The target was a kinase from Virgisporangium, or possibly one domain of it, with the sequence: MTALIVFAGLPGSGKSTVAEVYGDRIGAPVLAVDTVDRSMQSMGVTESRPGVTAYVVVEALAEEHLRRGRTVVVDAVNAVEVARQQWRELALRSGATLRFVEVVCSDPALHRARVEARHASDPWKPDWARVAARAYEPWTDERTVLDSASHDASELADRIAFRP

The starting design was a 69-residue minibinder: SIEDLIEFFLERNFGLSDIEKEVIEEAAEEVDSIRKLFEQNGFELNDEELIRIFKRAVEWGLYFFKNDF

In silico complex, binder last:
């Protein structure tokens, strides 16, 4: 069964690392909204709502993989209901099994330290003030919740059940 | 062309606000980047597919003009 595996979580949660490890293990492409967004910015896309079009592009890329019978992993913050609804609709029209995987960091000091370290090494990544202010809507969907404060990315990826 | 797509879209949609025109023009400027991203991922977009993505980008742009993302 073709699956759409959708990661979610705030910047600095460890989400992208877990998504990459998981994608490698199952042989699935990982489509990262931040990678697309950054690539578009490097091509001269500078308009007022960076990241919005990147979700649309990742949706379209994911749909192409699903149409070809490929399981695909999506790596995005998915902070708001509209973004989460995007993936439900994609999975439904593609006949794919949908799975949400939320990665959190339950240790606030560790989370902040990760965000600050990432920003210091790569200023494109958000600073703590922006991450702390980010609206992150409550989840209504069933999801696998992984806590990067408790386990490394390899162990967290092992906790994601894949069901053909 | 991209200009033709914008003109066609604007002609079919009466009473567009300045905000709506700005969102449409912004999305139109992104089209070349979208085509390149698909090529980098091994996909070639035909015109119909590109128009669909463009319309979706406008849709999201309008929504997130008023709402947090």
């Amino acid at each position: 069964m073709t699956a759409l595996i959708v990661f979610a979580g705030l910047p600095g949660s460890g989400k992208s690392t877990v998504a990459e490890v998981y994608g490698d293990r199952i042989g699935a492409p990982v489509l990262a909204v931040d990678t697309v967004d950054r690539s578009m910015q490097s091509m001269g896309v500078t308009e007022s709502r960076p990241g919005v079009t990147a979700y649309v592009v990742v949706e379209a890329l994911a749909e192409e993989h699903l149409r070809r019978g490929r399981t695909v992993v999506v790596d995005a913050v998915n902070a708001v209901e509209v973004a989460r609804q995007q993936w439900r609709e994609l999975a439904l029209r593609s006949g794919a099994t949908l799975r949400f995987v939320e990665v959190v960091c339950s240790d606030p000091a560790l989370h902040r330290a990760r965000v600050e370290a990432r920003h210091a090494s790569d200023p494109w990544k958000p600073d703590w003030a922006r991450v702390a202010a980010r609206a992150y809507e409550p989840w209504t969907d069933e999801r696998t919740v992984l806590d990067s404060a408790s386990h490394d990315a390899s162990e967290l990826a092992d906790r994601i059940a894949f069901r053909p | 062309s991209i200009e033709d797509l914008i003109e066609f879209f604007l002609e079919r949609n009466f009473g567009l606000s300045d905000i709506e025109k700005e969102v449409i023009e912004e999305a139109a400027e992104e089209v070349d980047s979208i085509r390149k991203l698909f090529e980098q991922n091994g996909f070639e977009l035909n015109d119909e597919e590109l128009i669909r993505i463009f319309k979706r980008a406008v849709e999201w742009g309008l929504y997130f003009f008023k709402n947090d993302f």

The site was a largely helical surface of the target, where nonpolar residues such as Met40, Met43, Val52, Val56, Ala60 and Leu61 lay among charged ones such as Glu47, Arg49, Glu59 and Glu64. The binder faced it with its second and third helices and adjoining loops. All structures and binding changes described here were computed, and none was measured. Each round edited the best design so far, called the parent.

## Round 1: positions 30 and 61

E30D+G61K was favored by the calculation. In the binder's second helix, the shorter Asp30 kept Glu30's contact with target Met40 and hydrogen bond to Thr53, but left Val45 and lay near the target's acidic Glu47. In the third helix, Gly61 had only grazed target Val52, whereas Lys61 formed a salt bridge with Glu47 and a hydrogen bond to Thr53. The lysine may have offset the repulsion between the acids, although neither edit was tested alone. This design became the parent.

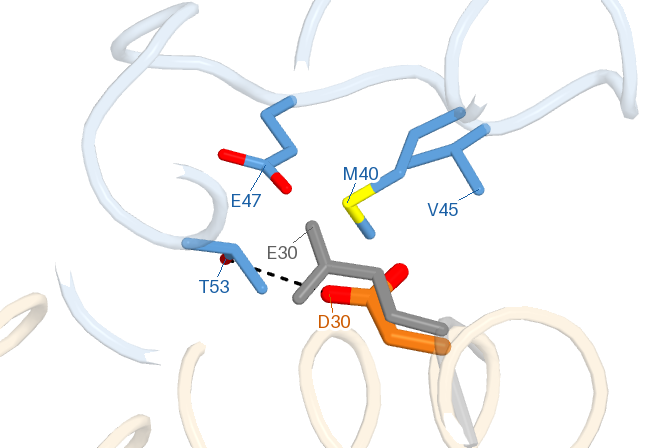
E30D, with the old side chain in gray, the new one in orange and target Met40, Val45, Glu47 and Thr53 in blue. Here and below, any dashes link polar atoms that lie close in one sampled model; only those that persist from model to model count as bonds in the text.

## Round 2: positions 30 and 38

Predicted binding was much weaker with D30S+F38K, and the binder could not be placed reliably. The edits removed Asp30's carboxylate beside target Thr53 and put a charge where Phe38, also in the second helix, had covered target Ala60 and Leu61. That nonpolar patch would plausibly suit lysine poorly.

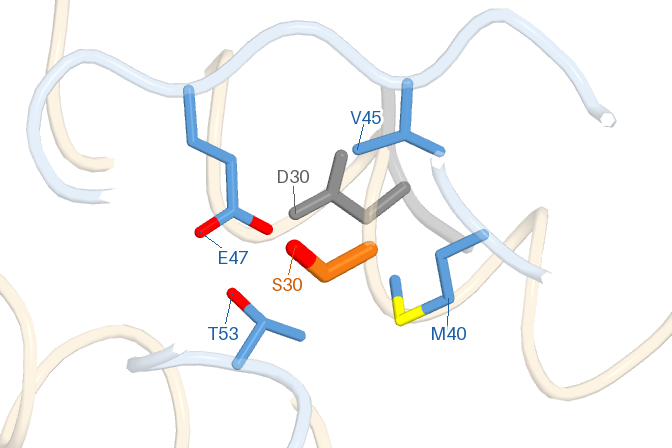
D30S laid onto the parent's pose, with target Met40, Val45, Glu47 and Thr53.

## Round 3: positions 38 and 61

F38L+K61T was strongly disfavored, again leaving no dependable model of the complex. Leucine kept position 38 nonpolar but lacked the broad ring, while the short, neutral threonine could not reproduce Lys61's salt bridge to target Glu47. Either loss could have been responsible.

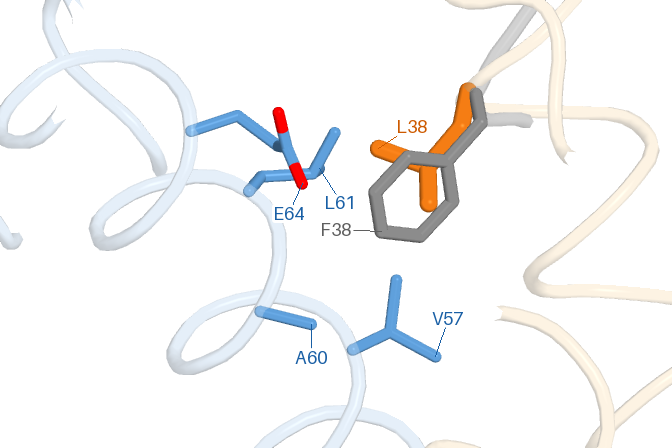
F38L laid onto the parent's pose, with target Val57, Ala60, Leu61 and Glu64.

## Round 4: positions 23 and 69

V23I+F69L was expected to enhance affinity. Position 23, in the second helix, made no lasting contact with the target as either residue. At the binder's C-terminus, Leu69 kept Phe69's backbone hydrogen bond to target Arg49 but gave up its contact with Val80. These contacts did not explain the gain. Both edits were carried forward, and this design was the parent from then on.

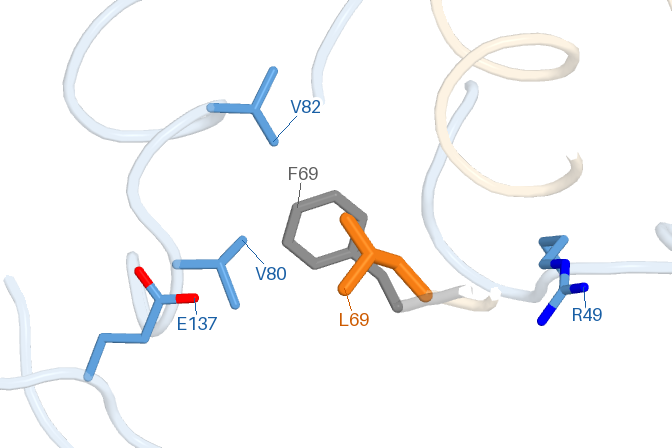
F69L, with target Arg49, Val80, Val82 and Glu137.

## Round 5: positions 26 and 38

Predicted affinity fell sharply with E26H+F38I. Glu26, in the second helix, had hydrogen-bonded to target Ser48, including its backbone, and rested against Glu47; His26 made no persistent contact. Ile38 still met target Ala60 and Leu61, but binder Trp60 lost touch with target Val56 and Gln86. Both the missing hydrogen bonds and a poorer fit of the branched isoleucine could have contributed.

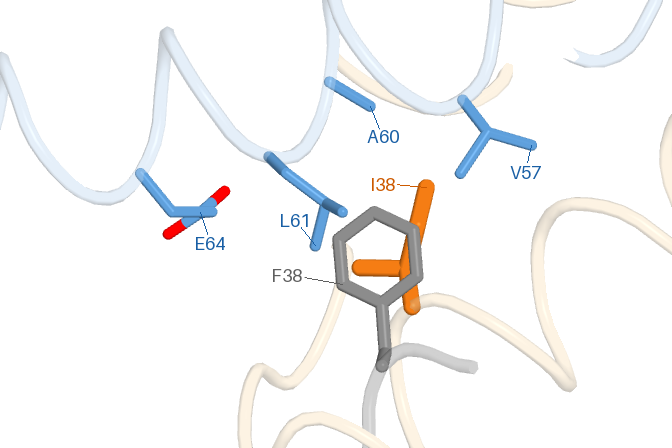
F38I, with target Val57, Ala60, Leu61 and Glu64.

## Round 6: positions 33 and 60

S33Y+W60S was computed to be highly unfavorable, and no reliable binding mode emerged. Trp60, in the third helix, had spread its indole across target Val52, Tyr55, Val56, Val82, Ala83 and Gln86, a surface far too large for serine to cover. Tyrosine also added bulk where Ser33, in the second helix, had just brushed target Met43 and Val45.

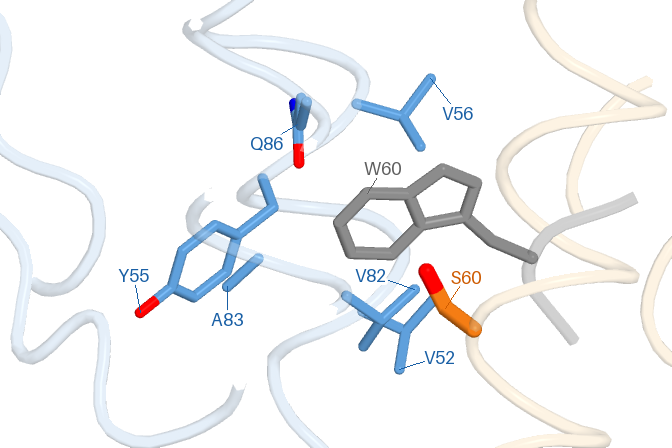
W60S, with target Val52, Tyr55, Val56, Val82, Ala83 and Gln86.

## Round 7: positions 53 and 64

The calculation strongly disfavored I53R+F64L, both in the third helix. Arg53 kept Ile53's contact with target Ala60 and added Val56 and salt bridges to Glu59 and Glu63, though it also approached the positive Arg93. Leu64 abandoned Phe64's nonpolar partners, target Val52 and Val82, for Arg49. The binder moved, separating its Glu26 from target Glu47 and its Asp30 from target Met40. The new ion pairs apparently did not compensate.

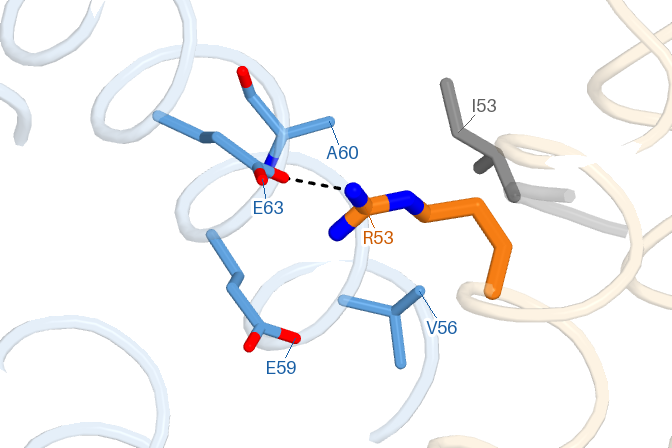
I53R, with target Val56, Glu59, Ala60 and Glu63.

## Round 8: positions 38 and 65

F38L+F65Q was expected to reduce affinity greatly. Leu38 did not hold the contacts with target Ala60 and Leu61, and Gln65, in the third helix, lost Phe65's faint contact with target Arg49. Phe65 may also have supported the binder's own fold, so the leucine could not be blamed alone.

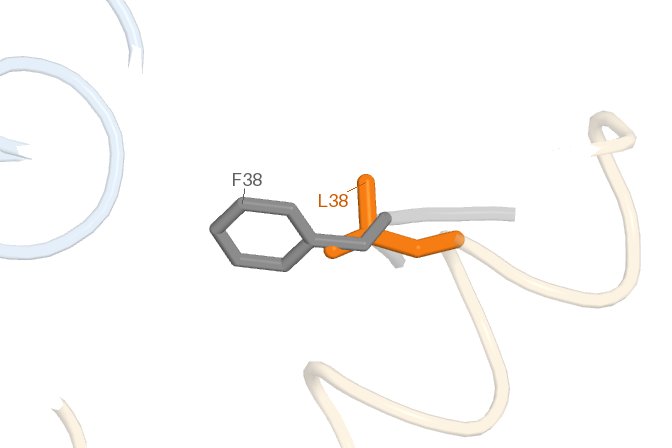
F38L, with the parent laid onto the new pose and no target residue near enough to draw.

## Round 9: positions 57 and 61

With A57L+K61N, predicted binding was far weaker. Leu57, in the third helix, rested on target Val56, which Ala57 had scarcely reached. Asn61, however, lost the lysine's bonds to target Glu47 and Thr53 and only skimmed Arg49, and the binder changed position. As with threonine, a short neutral side chain seemed a poor substitute for lysine.

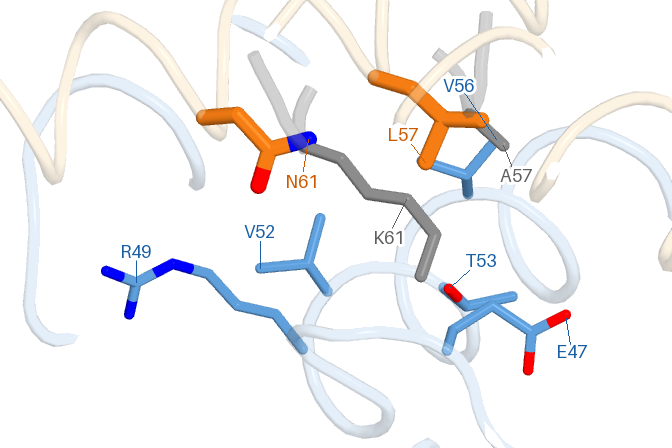
K61N and A57L, with target Glu47, Arg49, Val52, Thr53 and Val56.

## Round 10: positions 53 and 59

I53R+E59R was computed to be very unfavorable. Arg53 again bridged to target Glu59 and Glu63, and binder Arg59 reached from the third helix to target Glu89, where the original glutamate had been unengaged. Yet binder Arg52 and Arg53 both lay near target Arg93, and Asp30 left target Met40. Crowded positive charge may have outweighed the added salt bridges.

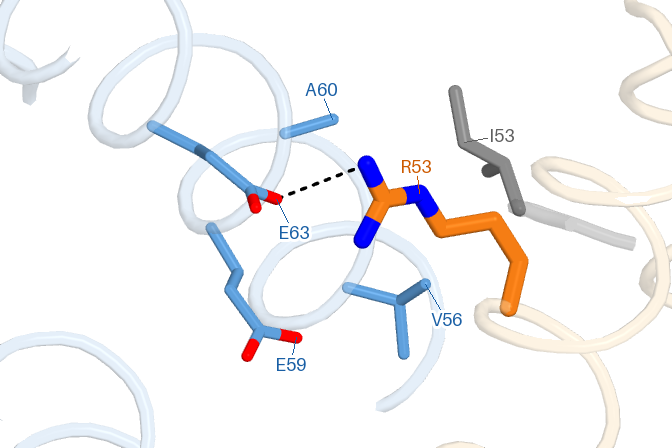
I53R, with target Val56, Glu59, Ala60 and Glu63.

## Round 11: positions 22 and 52

E22A+R52F lowered predicted affinity steeply. Position 22, in the second helix, stayed clear of the target before and after. In the third helix, Phe52 traded Arg52's proximity to the similarly charged target Arg67 for contacts with Val56 and Glu59. Although this looked helpful locally, the binder was displaced, and its Glu26 and Asp30 lost contact with target Glu47 and Met40, respectively.

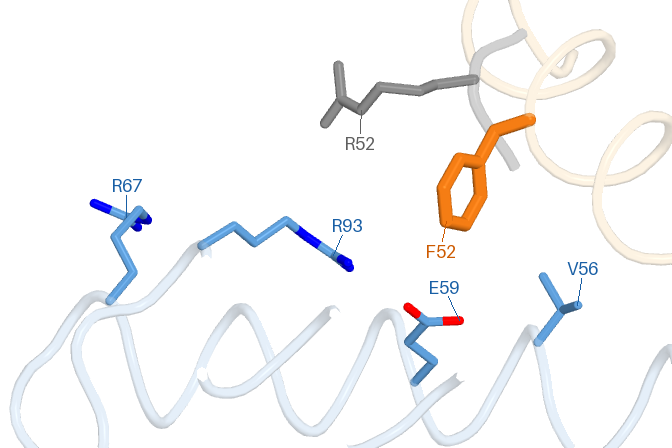
R52F, with target Val56, Glu59, Arg67 and Arg93.

## Round 12: positions 30 and 34

D30N+I34V was disfavored, though not drastically. Asn30 escaped the repulsion from target Glu47 but lost Met40 and the Thr53 hydrogen bond, touching Val45 instead. One turn along, Val34 retained Ile34's contact with target Val57. Binder Asp68 also lost its salt bridge to target Arg49. The carboxylate at position 30 may have been worth its electrostatic cost.

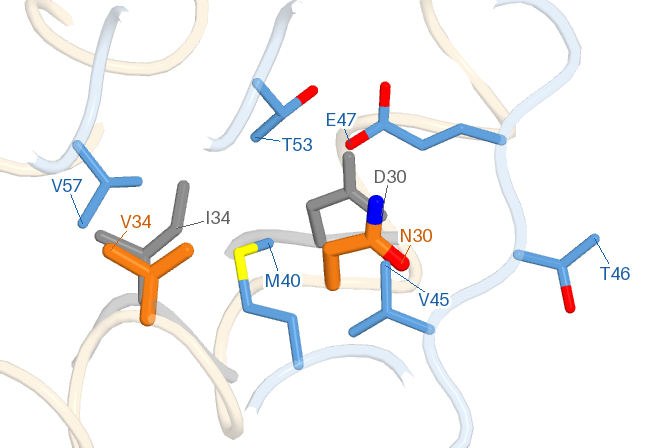
D30N and I34V, with target Met40, Val45, Thr46, Glu47, Thr53 and Val57.

## Round 13: positions 30 and 40

Predicted binding weakened greatly with D30L+Q40E. Leu30 lay against target Thr53 but could not hydrogen-bond to it, and no longer met Met40. Glu40, at the far end of the same helix, lost Gln40's light contacts with target Ser39 and Met43. As the binder moved, its Lys36 also left Met43. The result again suggested a preference for an acid at position 30.

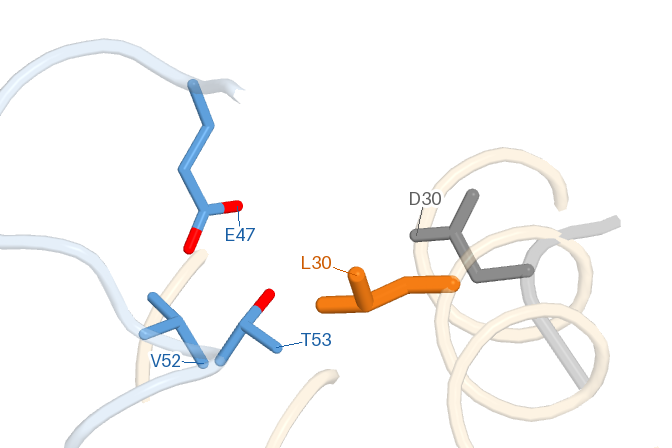
D30L, with the parent laid onto the new pose, beside target Glu47, Val52 and Thr53.

## Round 14: positions 57 and 61

A57E+K61R was heavily disfavored by the calculation. Glu57 touched target Val52 and hydrogen-bonded to Thr53, but brought another negative charge near Glu47. In the altered pose, Arg61 bonded to target Ser48 instead of Glu47 and Thr53. Keeping the positive charge thus failed to preserve the salt bridge, at least alongside Glu57.

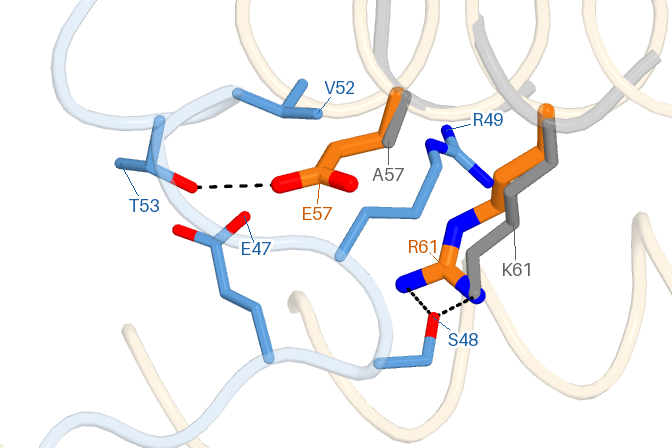
K61R and A57E, with the parent laid onto the new pose, beside target Glu47, Ser48, Arg49, Val52 and Thr53.

## Round 15: positions 43 and 53

F43K+I53L was expected to cause a large loss of affinity. Phe43, in the loop between the two contacting helices, had nestled against target Leu61, Glu64, His65 and Arg68; Lys43 held none of them. Leu53 met target Val56 rather than Ala60 as the binder resettled. The flat ring probably covered its patch better than a flexible, charged chain could.

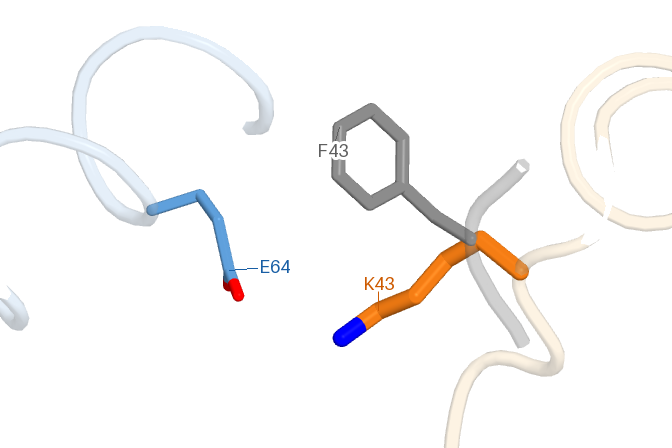
F43K, with the parent laid onto the new pose, beside target Glu64.

## Round 16: positions 38 and 41

Predicted affinity dropped markedly with F38I+N41S. Ile38 again reached target Ala60 and Leu61, while the shorter Ser41, late in the second helix, kept only a trace of Asn41's contact with Leu61. Binder Glu26 and Asp30 again slipped from target Glu47 and Met40. Touching the same residues as Phe38 may not have amounted to fitting them equally well.

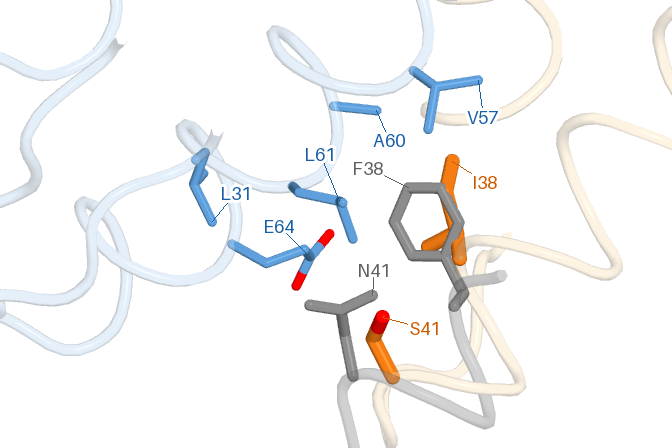
F38I and N41S, with target Leu31, Val57, Ala60, Leu61 and Glu64.

## Round 17: positions 33 and 43

S33D+F43R was computed to be unfavorable. Asp33 made only glancing contact with target Val45. Arg43 formed a salt bridge with target Glu64, but sat near Arg67 and forfeited the ring's packing, and the binder shifted. The salt bridge may explain why the loss was smaller than in the Lys43 design, although the accompanying edits differed.

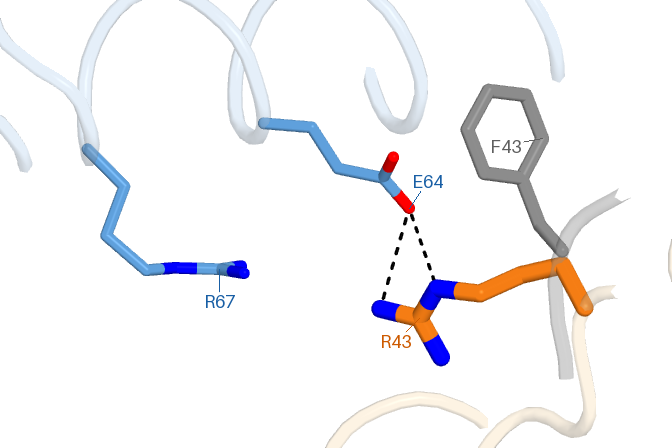
F43R, with the parent laid onto the new pose, beside target Glu64 and Arg67.

## Round 18: positions 40 and 41

Q40I+N41L gave much weaker predicted binding. Ile40 merely grazed target Met43, and Leu41 lost Asn41's contact with target Leu61. The binder settled differently, its Asp30 leaving target Met40 and bonding to Ser48. Making this end of the helix more hydrophobic produced no firm packing from either side chain.

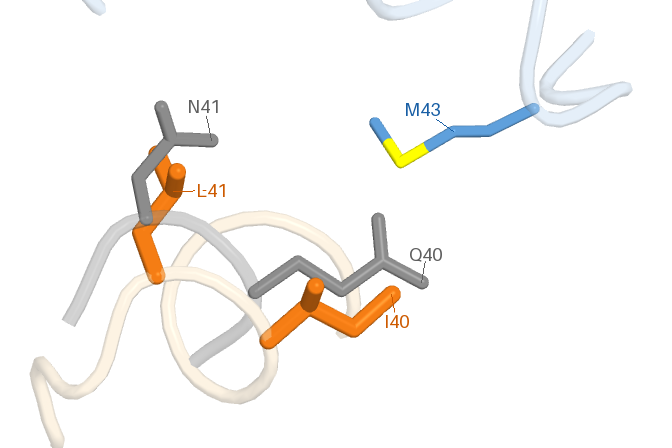
N41L and Q40I, with the parent laid onto the new pose, beside target Met43.

## Round 19: positions 53 and 69

I53E+L69Y was strongly disfavored. Tyr69 kept the backbone hydrogen bond to target Arg49, added contacts with Val80 and Ala135, and hydrogen-bonded to Glu137. Glu53, however, exchanged target Ala60 for Val56 and lay near the acidic Glu59 and Glu63. That repulsion may have helped displace the binder despite the richer terminal contacts.

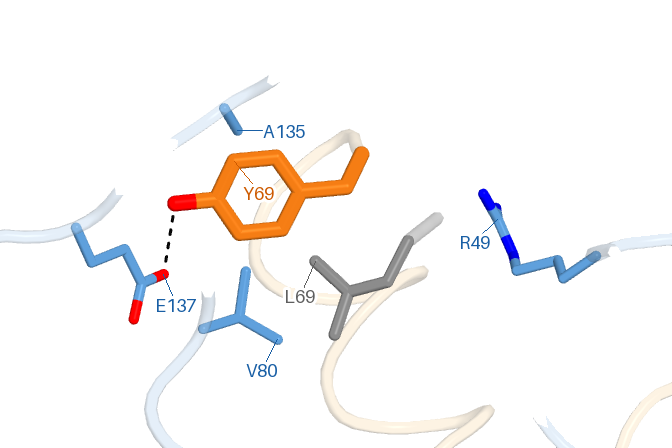
L69Y, with target Arg49, Val80, Ala135 and Glu137.

## What the predictions favored

The best design came from round 4. It carried V23I+E30D+G61K+F69L and had a confidently modelled interface, with stronger predicted binding than the starting design.

Its sequence was: SIEDLIEFFLERNFGLSDIEKEIIEEAAEDVDSIRKLFEQNGFELNDEELIRIFKRAVEWKLYFFKNDL

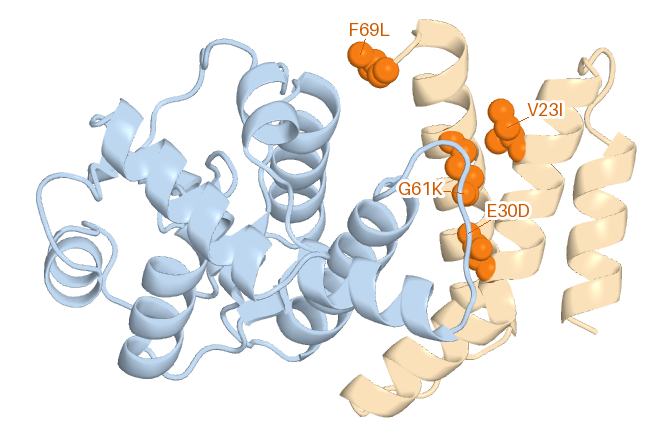
The final complex, with the target in pale blue, the binder in pale orange and the side chains that differ from the start as orange spheres.

Because edits came in pairs, preferences at single positions remained inferences. The predictions favored large aromatic side chains on the target's nonpolar patches: binder Phe38 against Ala60 and Leu61, Phe43 between Leu61 and Arg68, Trp60 across the surface around Tyr55 and Val56, and Phe64 against Val52 and Val82. Binder Ile34, Leu37 and Ile53 supplied aliphatic packing, and Asn41 bordered target Leu61.

Beside this packing, the calculation favored a specific polar arrangement: binder Glu26 bonded to target Ser48, Asp30 to Thr53, and Lys61 to Glu47 and Thr53. Binder Arg56 paired with target Glu59 and Glu89, and the C-terminal Asp68 and Leu69 held target Arg49.

The changes to avoid, on these predictions, were replacing the four aromatic residues, removing the acid at position 26 or 30, substituting Lys61, and putting either charge at position 53. New salt bridges or nonpolar contacts were not enough when they came at the expense of those the second helix already made around target Met40 and Glu47.